User: The target is prefoldin subunit beta from an Archaeoglobi archaeon.

Target sequence: MAARELSPELQHRLQQLQQIYNQLQALISQKTQIELMLRETENALRELEKLGDDAEVYKNLGSIMLRVEKKKLEDELREKKEDLEVRVKTLERQEKKLQERYRTLEEQIRSSMGLGAPSGG

Starting nanobody, numbered sequentially along its chain: EVQLVESGGGQVETGGSLRLSCQASGSISSIVQMAWFRQRPGKEREFVATIFPATGATTYGSSVKGRFTISRDNAKSTVYLQMNSLKPEDTAVYYCYAYYNGNQSWGQGTQVTVSS

A model of the two together, with the target as the first chain:
């Protein structure tokens, strides 16, 4: 099999595109995980709000279950919800920036393949 | 690793159409570019068409623009080259190409012969 490689410059740009793509996939995976945690936190808050103020509630710590005050748990979950919301927003901004860099580099690669195709989408 | 297998080549009259297929297997989720190249008799291998899976963006060689269309199926395991209005000059071995994780994969090629 003869070596049938693209030019060294094009290969370098594809390597850069691959790096941005890998970063995007990792970031999307991270965002999905945080969104699942946010959904679970929201569900727990909804269920807690259905209970009376004197309800016995327990916090799962893995090897033990610890009884806690409903109000304390609600406050903890509300703080957790806020933290998760900020994290999702940050990840969304980062994703948008990486997507734009990806699109810019992709266009440069298409242009350097030299074929002068009019952009028309 | 990504393996590529082309099919759909054959003989066709001038003005005819053919559809080439390239089935990818292996680490296909890591592919950032797929393309078709061709090698005409006595010539160096030349670019035909490319598609970037993440965006669906395409571009074409000037000699095939308007006549050929590259596409990818919903499962993203197969890339197609629809070749219309074929000319004798399109006679070549057509190769599928993929770039993934710093690596390049090439298919073995499929022969297209356009007769007058």
């Amino acid at each position: 099999m003869a070596a049938r490689e693209l030019s060294p410059e094009l290969q370098h740009r594809l390597q850069q595109l691959q790096q941005i793509y890998n970063q995007l996939q990792a970031l999307i995976s991270q965002k999905t995980q945080i969104e699942l945690m946010l959904r679970e936190t929201e569900n727990a808050l909804r269920e807690l709000e259905k209970l009376g103020d004197d309800a016995e509630v327990y916090k799962n710590l893995g090897s033990i279950m610890l009884r806690v005050e409903k109000k304390k748990l609600e406050d903890e979950l509300r703080e957790k919800k806020e933290d998760l919301e900020v994290r999702v927003k940050t990840l969304e901004r980062q994703e948008k920036k990486l997507q734009e860099r990806y699109r810019t580099l992709e266009e440069q690669i298409r242009s350097s393949m030299g074929l002068g195709a009019p952009s028309g989408g | 690793e990504v393996q590529l297998v082309e099919s759909g080549g054959g003989q066709v009259e001038t003005g005819g159409s053919l559809r080439l297929s390239c089935q990818a297997s292996g680490s296909i989720s890591s592919i950032v570019q797929m393309a078709w190249f061709r090698q005409r008799p006595g010539k160096e291998r030349e670019f035909v068409a490319t598609i970037f899976p993440a965006t669906g963006a395409t571009t074409y060689g000037s000699s095939v623009k308007g006549r050929f269309t590259i596409s990818r199926d919903n499962a993203k395991s197969t890339v197609y080259l629809q070749m219309n209005s074929l000319k004798p000059e399109d006679t070549a071995v057509y190769y599928c190409y993929a770039y993934y994780n710093g690596n390049q994969s090439w298919g073995q090629g499929t022969q297209v012969t356009v007769s007058s």

All structures and binding outcomes here are computed rather than measured. What happens in the first step, which gives the binder F52->W, T55->Y and Y99->S?

Advisor: Computed binding goes down sharply. In the starting binder's CDR2, F52 rests against target L17, E106, I109 and R110, while T55 touches target Y102 and hydrogen-bonds to E106. In CDR3, Y99 lies against target L14 and Q15. The variant has no reliable pose, and no single mutation can be blamed. The starting design remains the incumbent, the best so far.

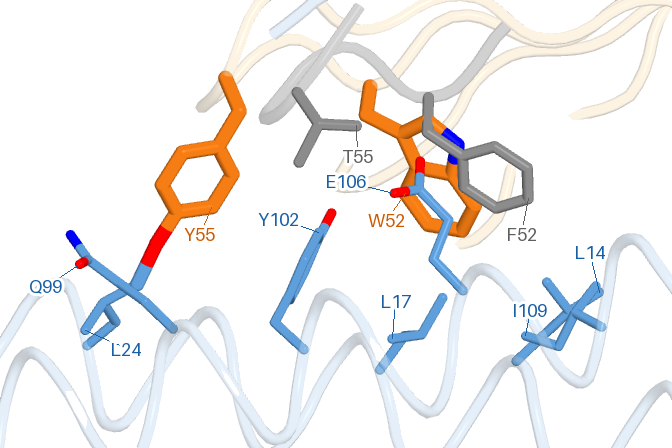
Binder F52->W and T55->Y near target L17, Y102, E106 and I109, with old side chains gray, new ones orange and target residues blue. These views use one predicted model apiece and draw its polar contacts as dashes; the text follows the consensus of the predictions, so the two can differ.

User: What about S30->L in CDR1?

Advisor: Predicted affinity is essentially unchanged, so the incumbent stays. Serine and leucine both hydrogen-bond to target Q18 through the backbone, which probably leaves the side chain little role.

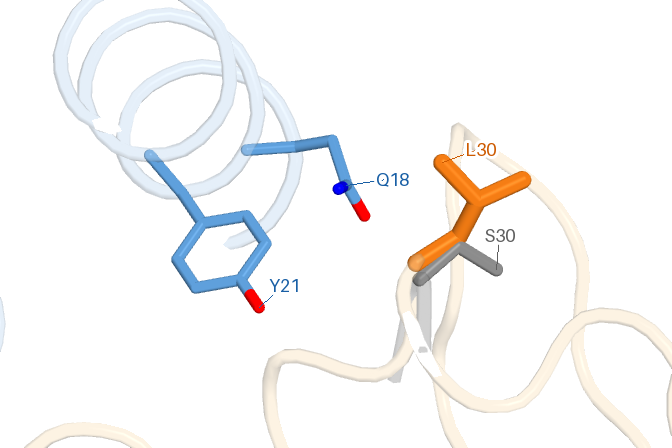
Binder S30->L beside target Q18 and Y21.

User: And Y99->L on its own?

Advisor: Predicted affinity decreases greatly. The binder's tyrosine covers target L14 and Q15 and hydrogen-bonds to the Q15 backbone, whereas the leucine variant cannot be placed with confidence. Leucine is hydrophobic but lacks the ring and hydroxyl, so hydrophobicity alone seems insufficient. Y99 stays.

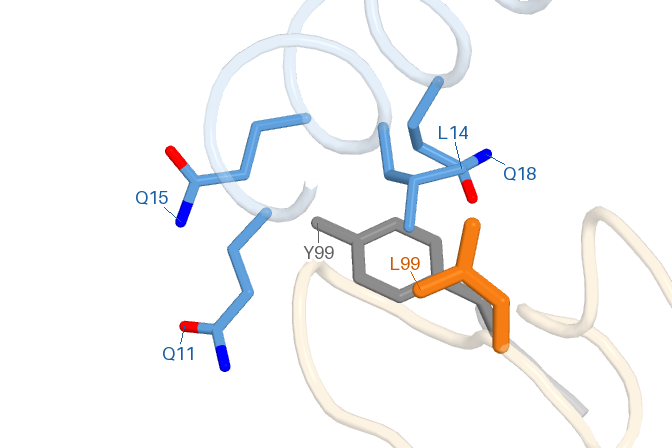
Binder Y99->L with target Q11, L14, Q15 and Q18.

User: How does the neighboring Y100->P fare?

Advisor: Computed binding goes down, and the mutation is dropped. Binder Y100 only grazes target Q18, so lost contact hardly explains the result, and the variant's placement is uncertain. Proline may restrict the CDR3 backbone unfavorably.

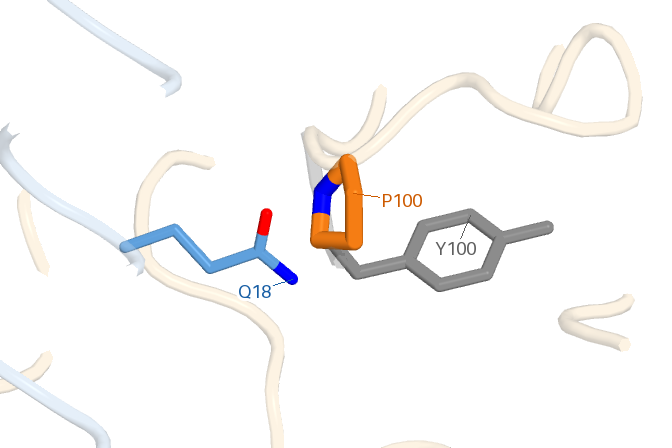
Binder Y100->P near target Q18.

User: What does N101->T do in the same loop?

Advisor: It decreases predicted affinity. Binder N101 makes a backbone hydrogen bond to target Q18, and no dependable pose emerges with threonine. Branching close to the backbone might disturb the loop shape behind that bond. The incumbent keeps asparagine.

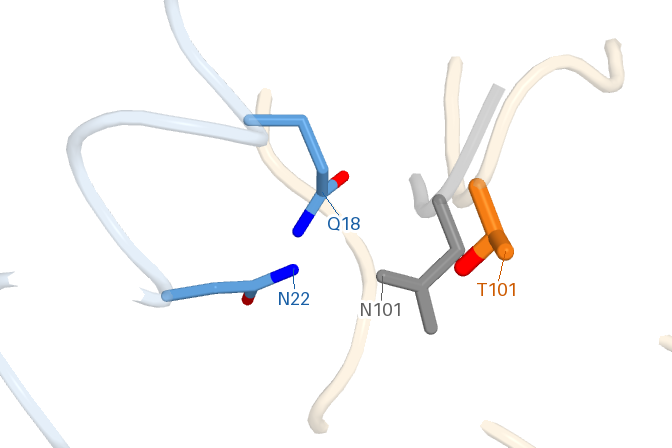
Binder N101->T beside target Q18 and N22.

User: Suppose the step is S30->H?

Advisor: Computed binding holds about level, and serine stays. Histidine preserves the backbone hydrogen bond to target Q18, as leucine does, again suggesting that the main chain does the work here.

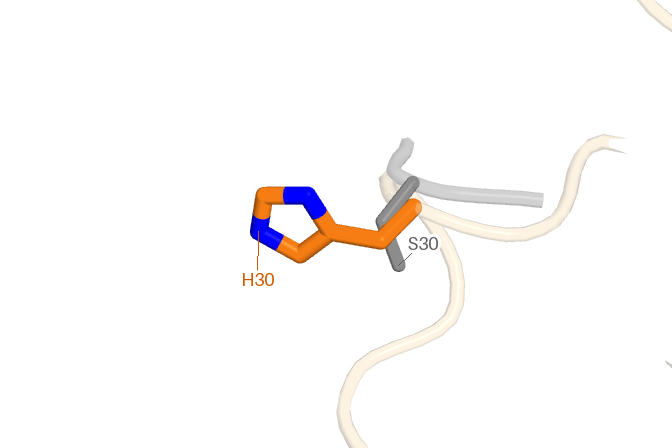
Binder S30->H, with no target residue close enough to draw.

User: What comes of A57->W in CDR2?

Advisor: Predicted affinity decreases steeply, so alanine is retained. Its methyl group sits against target R110, while the tryptophan variant has no trustworthy pose. The much larger indole may not fit beside that helix.

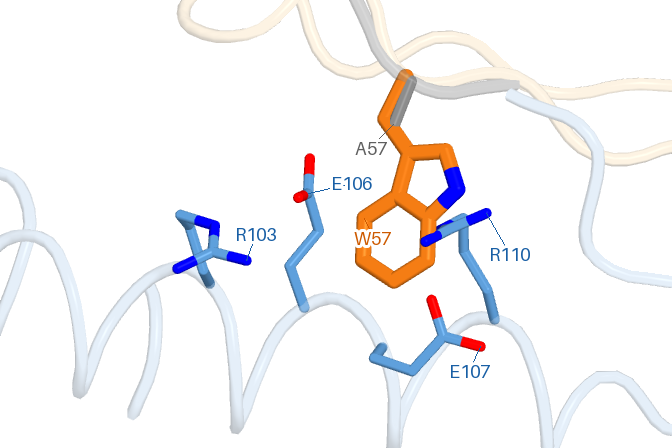
Binder A57->W, laid onto the earlier design's pose, near target R103, E106, E107 and R110.

User: And F52->I?

Advisor: Computed binding goes far down, leaving the incumbent in place. Binder F52 bridges two helical stretches of the target, touching L17 on one and E106, I109 and R110 on the other. Isoleucine yields no reliable pose, and plausibly cannot span that surface as a flat ring does.

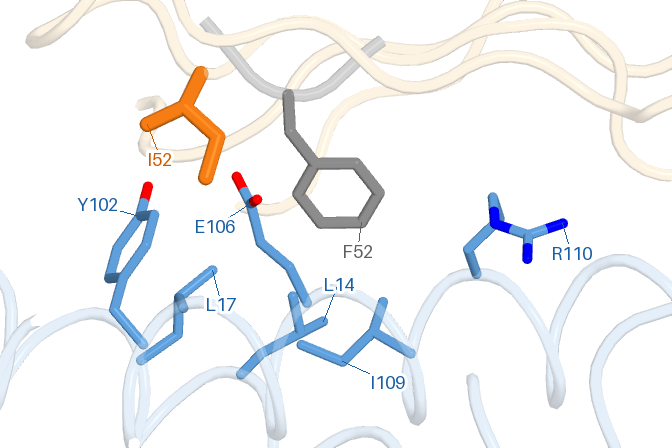
Binder F52->I among target L17, E106, I109 and R110.

User: How about F52->V?

Advisor: There is again a large decrease in predicted affinity, and F52 stays. The variant cannot be positioned with confidence. Valine is smaller still, so it probably leaves the space by target L17 and I109 underfilled.

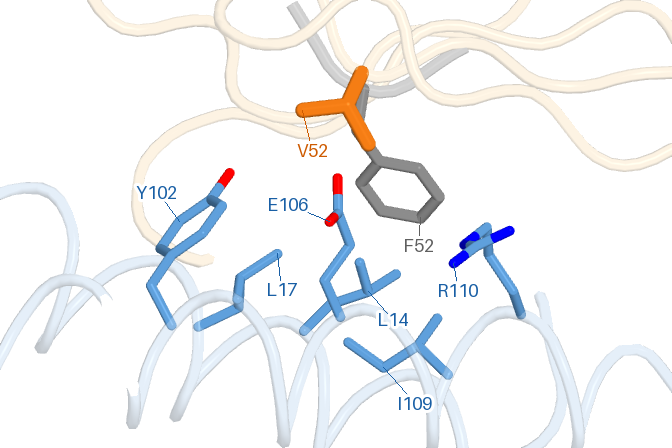
Binder F52->V, laid onto the earlier design's pose, with target L17, E106, I109 and R110.

User: What happens with Q33->I in CDR1?

Advisor: Computed binding goes up. The binder's glutamine touches target L14; isoleucine keeps that contact and also reaches target M113. A nonpolar side chain likely suits these hydrophobic partners better than an amide does. This variant becomes the incumbent.

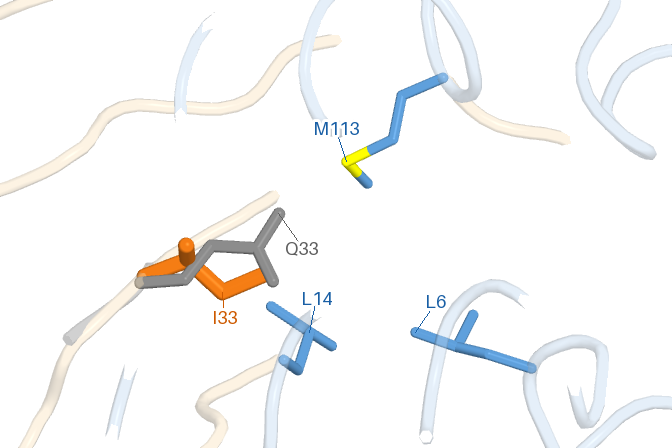
Binder Q33->I near target L6, L14 and M113.

User: On that design, what do S30->G, F52->W and Y100->H do together?

Advisor: Predicted affinity decreases heavily, and none is kept. Without a dependable pose, the fate of the old contacts with target L17, Q18 and I109 is unclear. Both steps containing F52->W fare badly, so tryptophan may be too bulky, but neither isolates it.

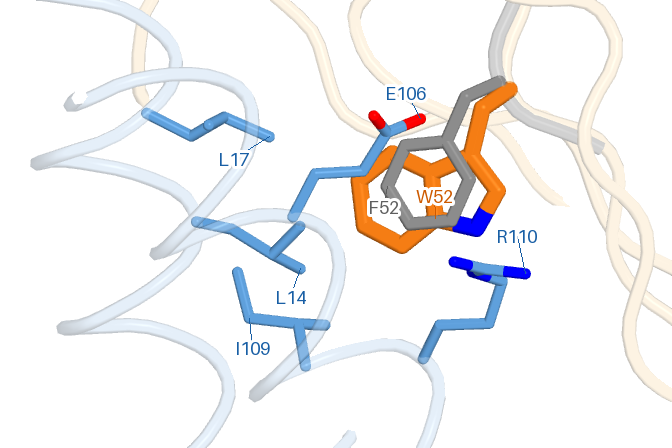
Binder F52->W among target L14, L17, E106, I109 and R110.

User: What about Y99->K?

Advisor: Computed binding goes down a long way. The incumbent's Y99 leans on target L14 and Q15, and the lysine variant has no credible placement. A flexible, charged chain is presumably a poor substitute for a ring against leucine. Tyrosine stays.

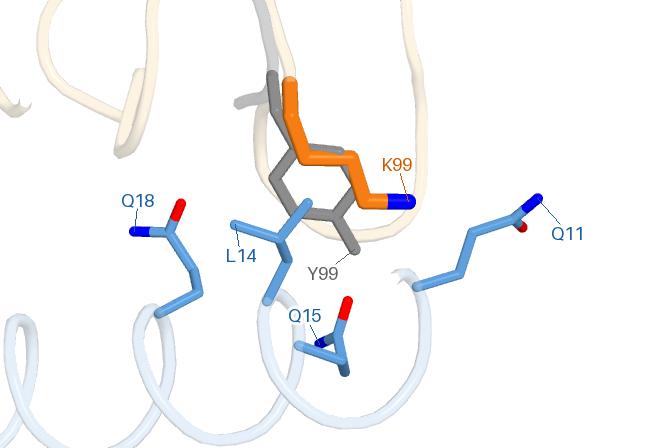
Binder Y99->K with target Q11, L14, Q15 and Q18.

User: And V32->I in CDR1?

Advisor: Predicted affinity stays about the same. The pose shifts, but isoleucine meets the same target residues as valine: L17, Q18 and Y21. The extra carbon appears tolerated without finding a new partner, and the incumbent keeps valine.

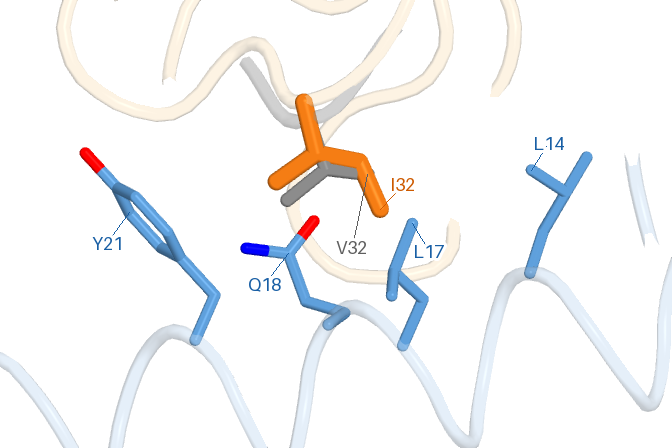
Binder V32->I beside target L14, L17, Q18 and Y21.

User: How does A54->Y in CDR2 turn out?

Advisor: Predicted affinity increases. The binder's alanine touches target Y21 and Y102. Tyrosine retains both, extends to target L24 and hydrogen-bonds to target Q99. This site seems to have room for a ring among aromatic and aliphatic neighbors, with a polar partner within reach. The new incumbent carries I33 and Y54.

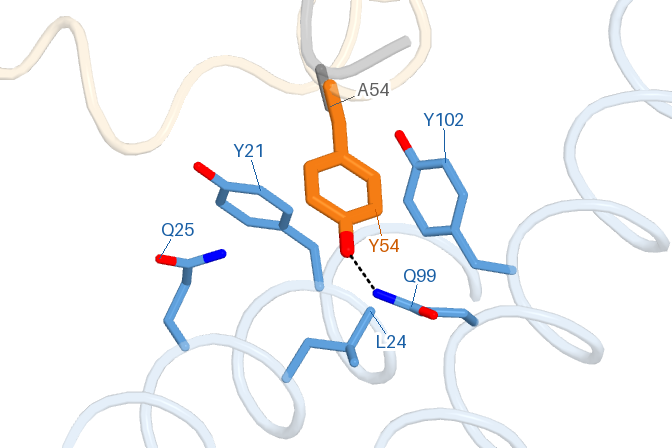
Binder A54->Y among target Y21, L24, Q99 and Y102.

User: What follows from combining S30->R, F52->I and Y100->P?

Advisor: Computed binding goes down severely, so the incumbent stands. Binder R30 loses the backbone hydrogen bond to target Q18, and binder I52 gives up target L17 and I109 while picking up Y102. Binder P100 sits closer against target Q18, but binder N101 loses its hydrogen bonds to that residue. A like-charge approach between binder R45 and target R4 also disappears, evidently without compensating. F52->I and Y100->P are each unfavorable alone, so both may contribute.

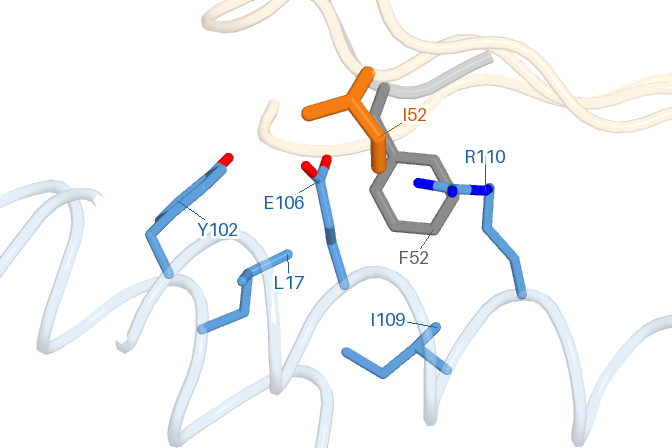
Binder F52->I with target L17, Y102, E106, I109 and R110.

User: And Y99->I?

Advisor: Predicted affinity decreases sharply, and Y99 is retained. In this incumbent it rests on target L14, while isoleucine gives no reliable pose. Together with leucine and lysine, this suggests that the site prefers tyrosine's broad ring.

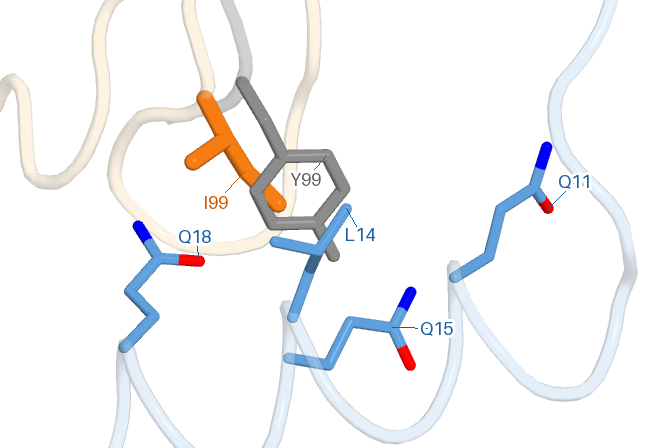
Binder Y99->I near target Q11, L14, Q15 and Q18.

User: What about V32->I, I33->M and Y100->N in one step?

Advisor: Computed binding goes up, and all three pass into the incumbent. Binder I32 adds target L14 to valine's contacts with L17, Q18 and Y21. Binder I33 touches only target L14 in the preceding incumbent, whereas the longer methionine also reaches target M113. Binder N100, like the tyrosine, merely brushes target Q18. Fuller hydrophobic packing is a plausible cause, but no mutation can take sole credit, and V32->I alone is neutral in an earlier design.

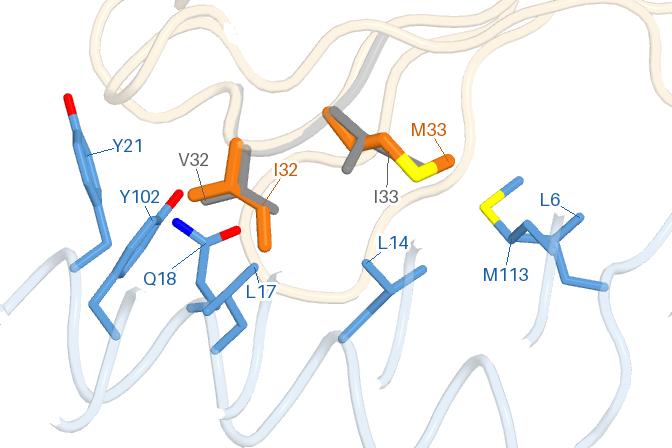
Binder V32->I and I33->M with target L14, L17, Q18, Y21 and M113.

User: What does F52->D do?

Advisor: It greatly decreases predicted affinity, and is discarded. The binder adopts a different pose, with aspartate against target Y21 instead of the ring's partners L17, E106, I109 and R110. A short, negative side chain probably suits neither the target's hydrophobic patch nor its nearby E106.

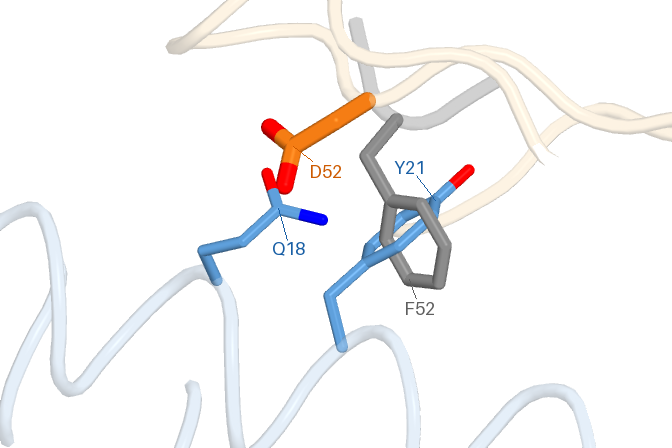
Binder F52->D near target Q18 and Y21, with the old binder laid onto the new pose.

User: Which design is best overall?

Advisor: It is the one carrying V32->I, Q33->M, A54->Y and Y100->N relative to the start. Its predicted affinity is far higher than the starting design's, and its modelled interface is moderately confident.

Final sequence: EVQLVESGGGQVETGGSLRLSCQASGSISSIIMMAWFRQRPGKEREFVATIFPYTGATTYGSSVKGRFTISRDNAKSTVYLQMNSLKPEDTAVYYCYAYNNGNQSWGQGTQVTVSS

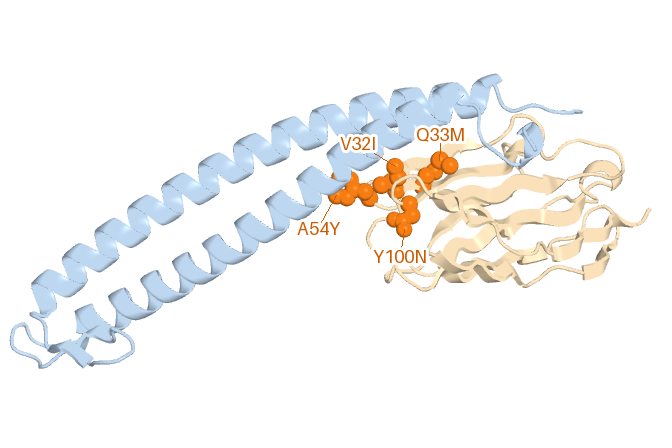
The whole final complex, with the target pale blue, the binder pale orange and side chains that differ from the start as orange spheres.

User: What does this target want from a binder?

Advisor: The predictions favor well-fitted hydrophobic and aromatic side chains along its helices. Binder F52, against target L17 and I109, and binder Y99, against target L14, appear to be the anchors, since every variant replacing either fares far worse. Tyrosine is favored at binder position 54, where it meets target Y21, L24 and Y102 and hydrogen-bonds to Q99. At binder positions 32 and 33, the preferred pair is isoleucine and methionine, covering target L14, L17, Y21 and M113.

They also favor keeping binder N101, which in the final design hydrogen-bonds to target Q18 and N22, while binder position 30 tolerates leucine or histidine without gain. On the binder, they argue against aliphatic or charged replacements at 52 and 99, tryptophan at 57 and possibly 52, proline at 100 and threonine at 101.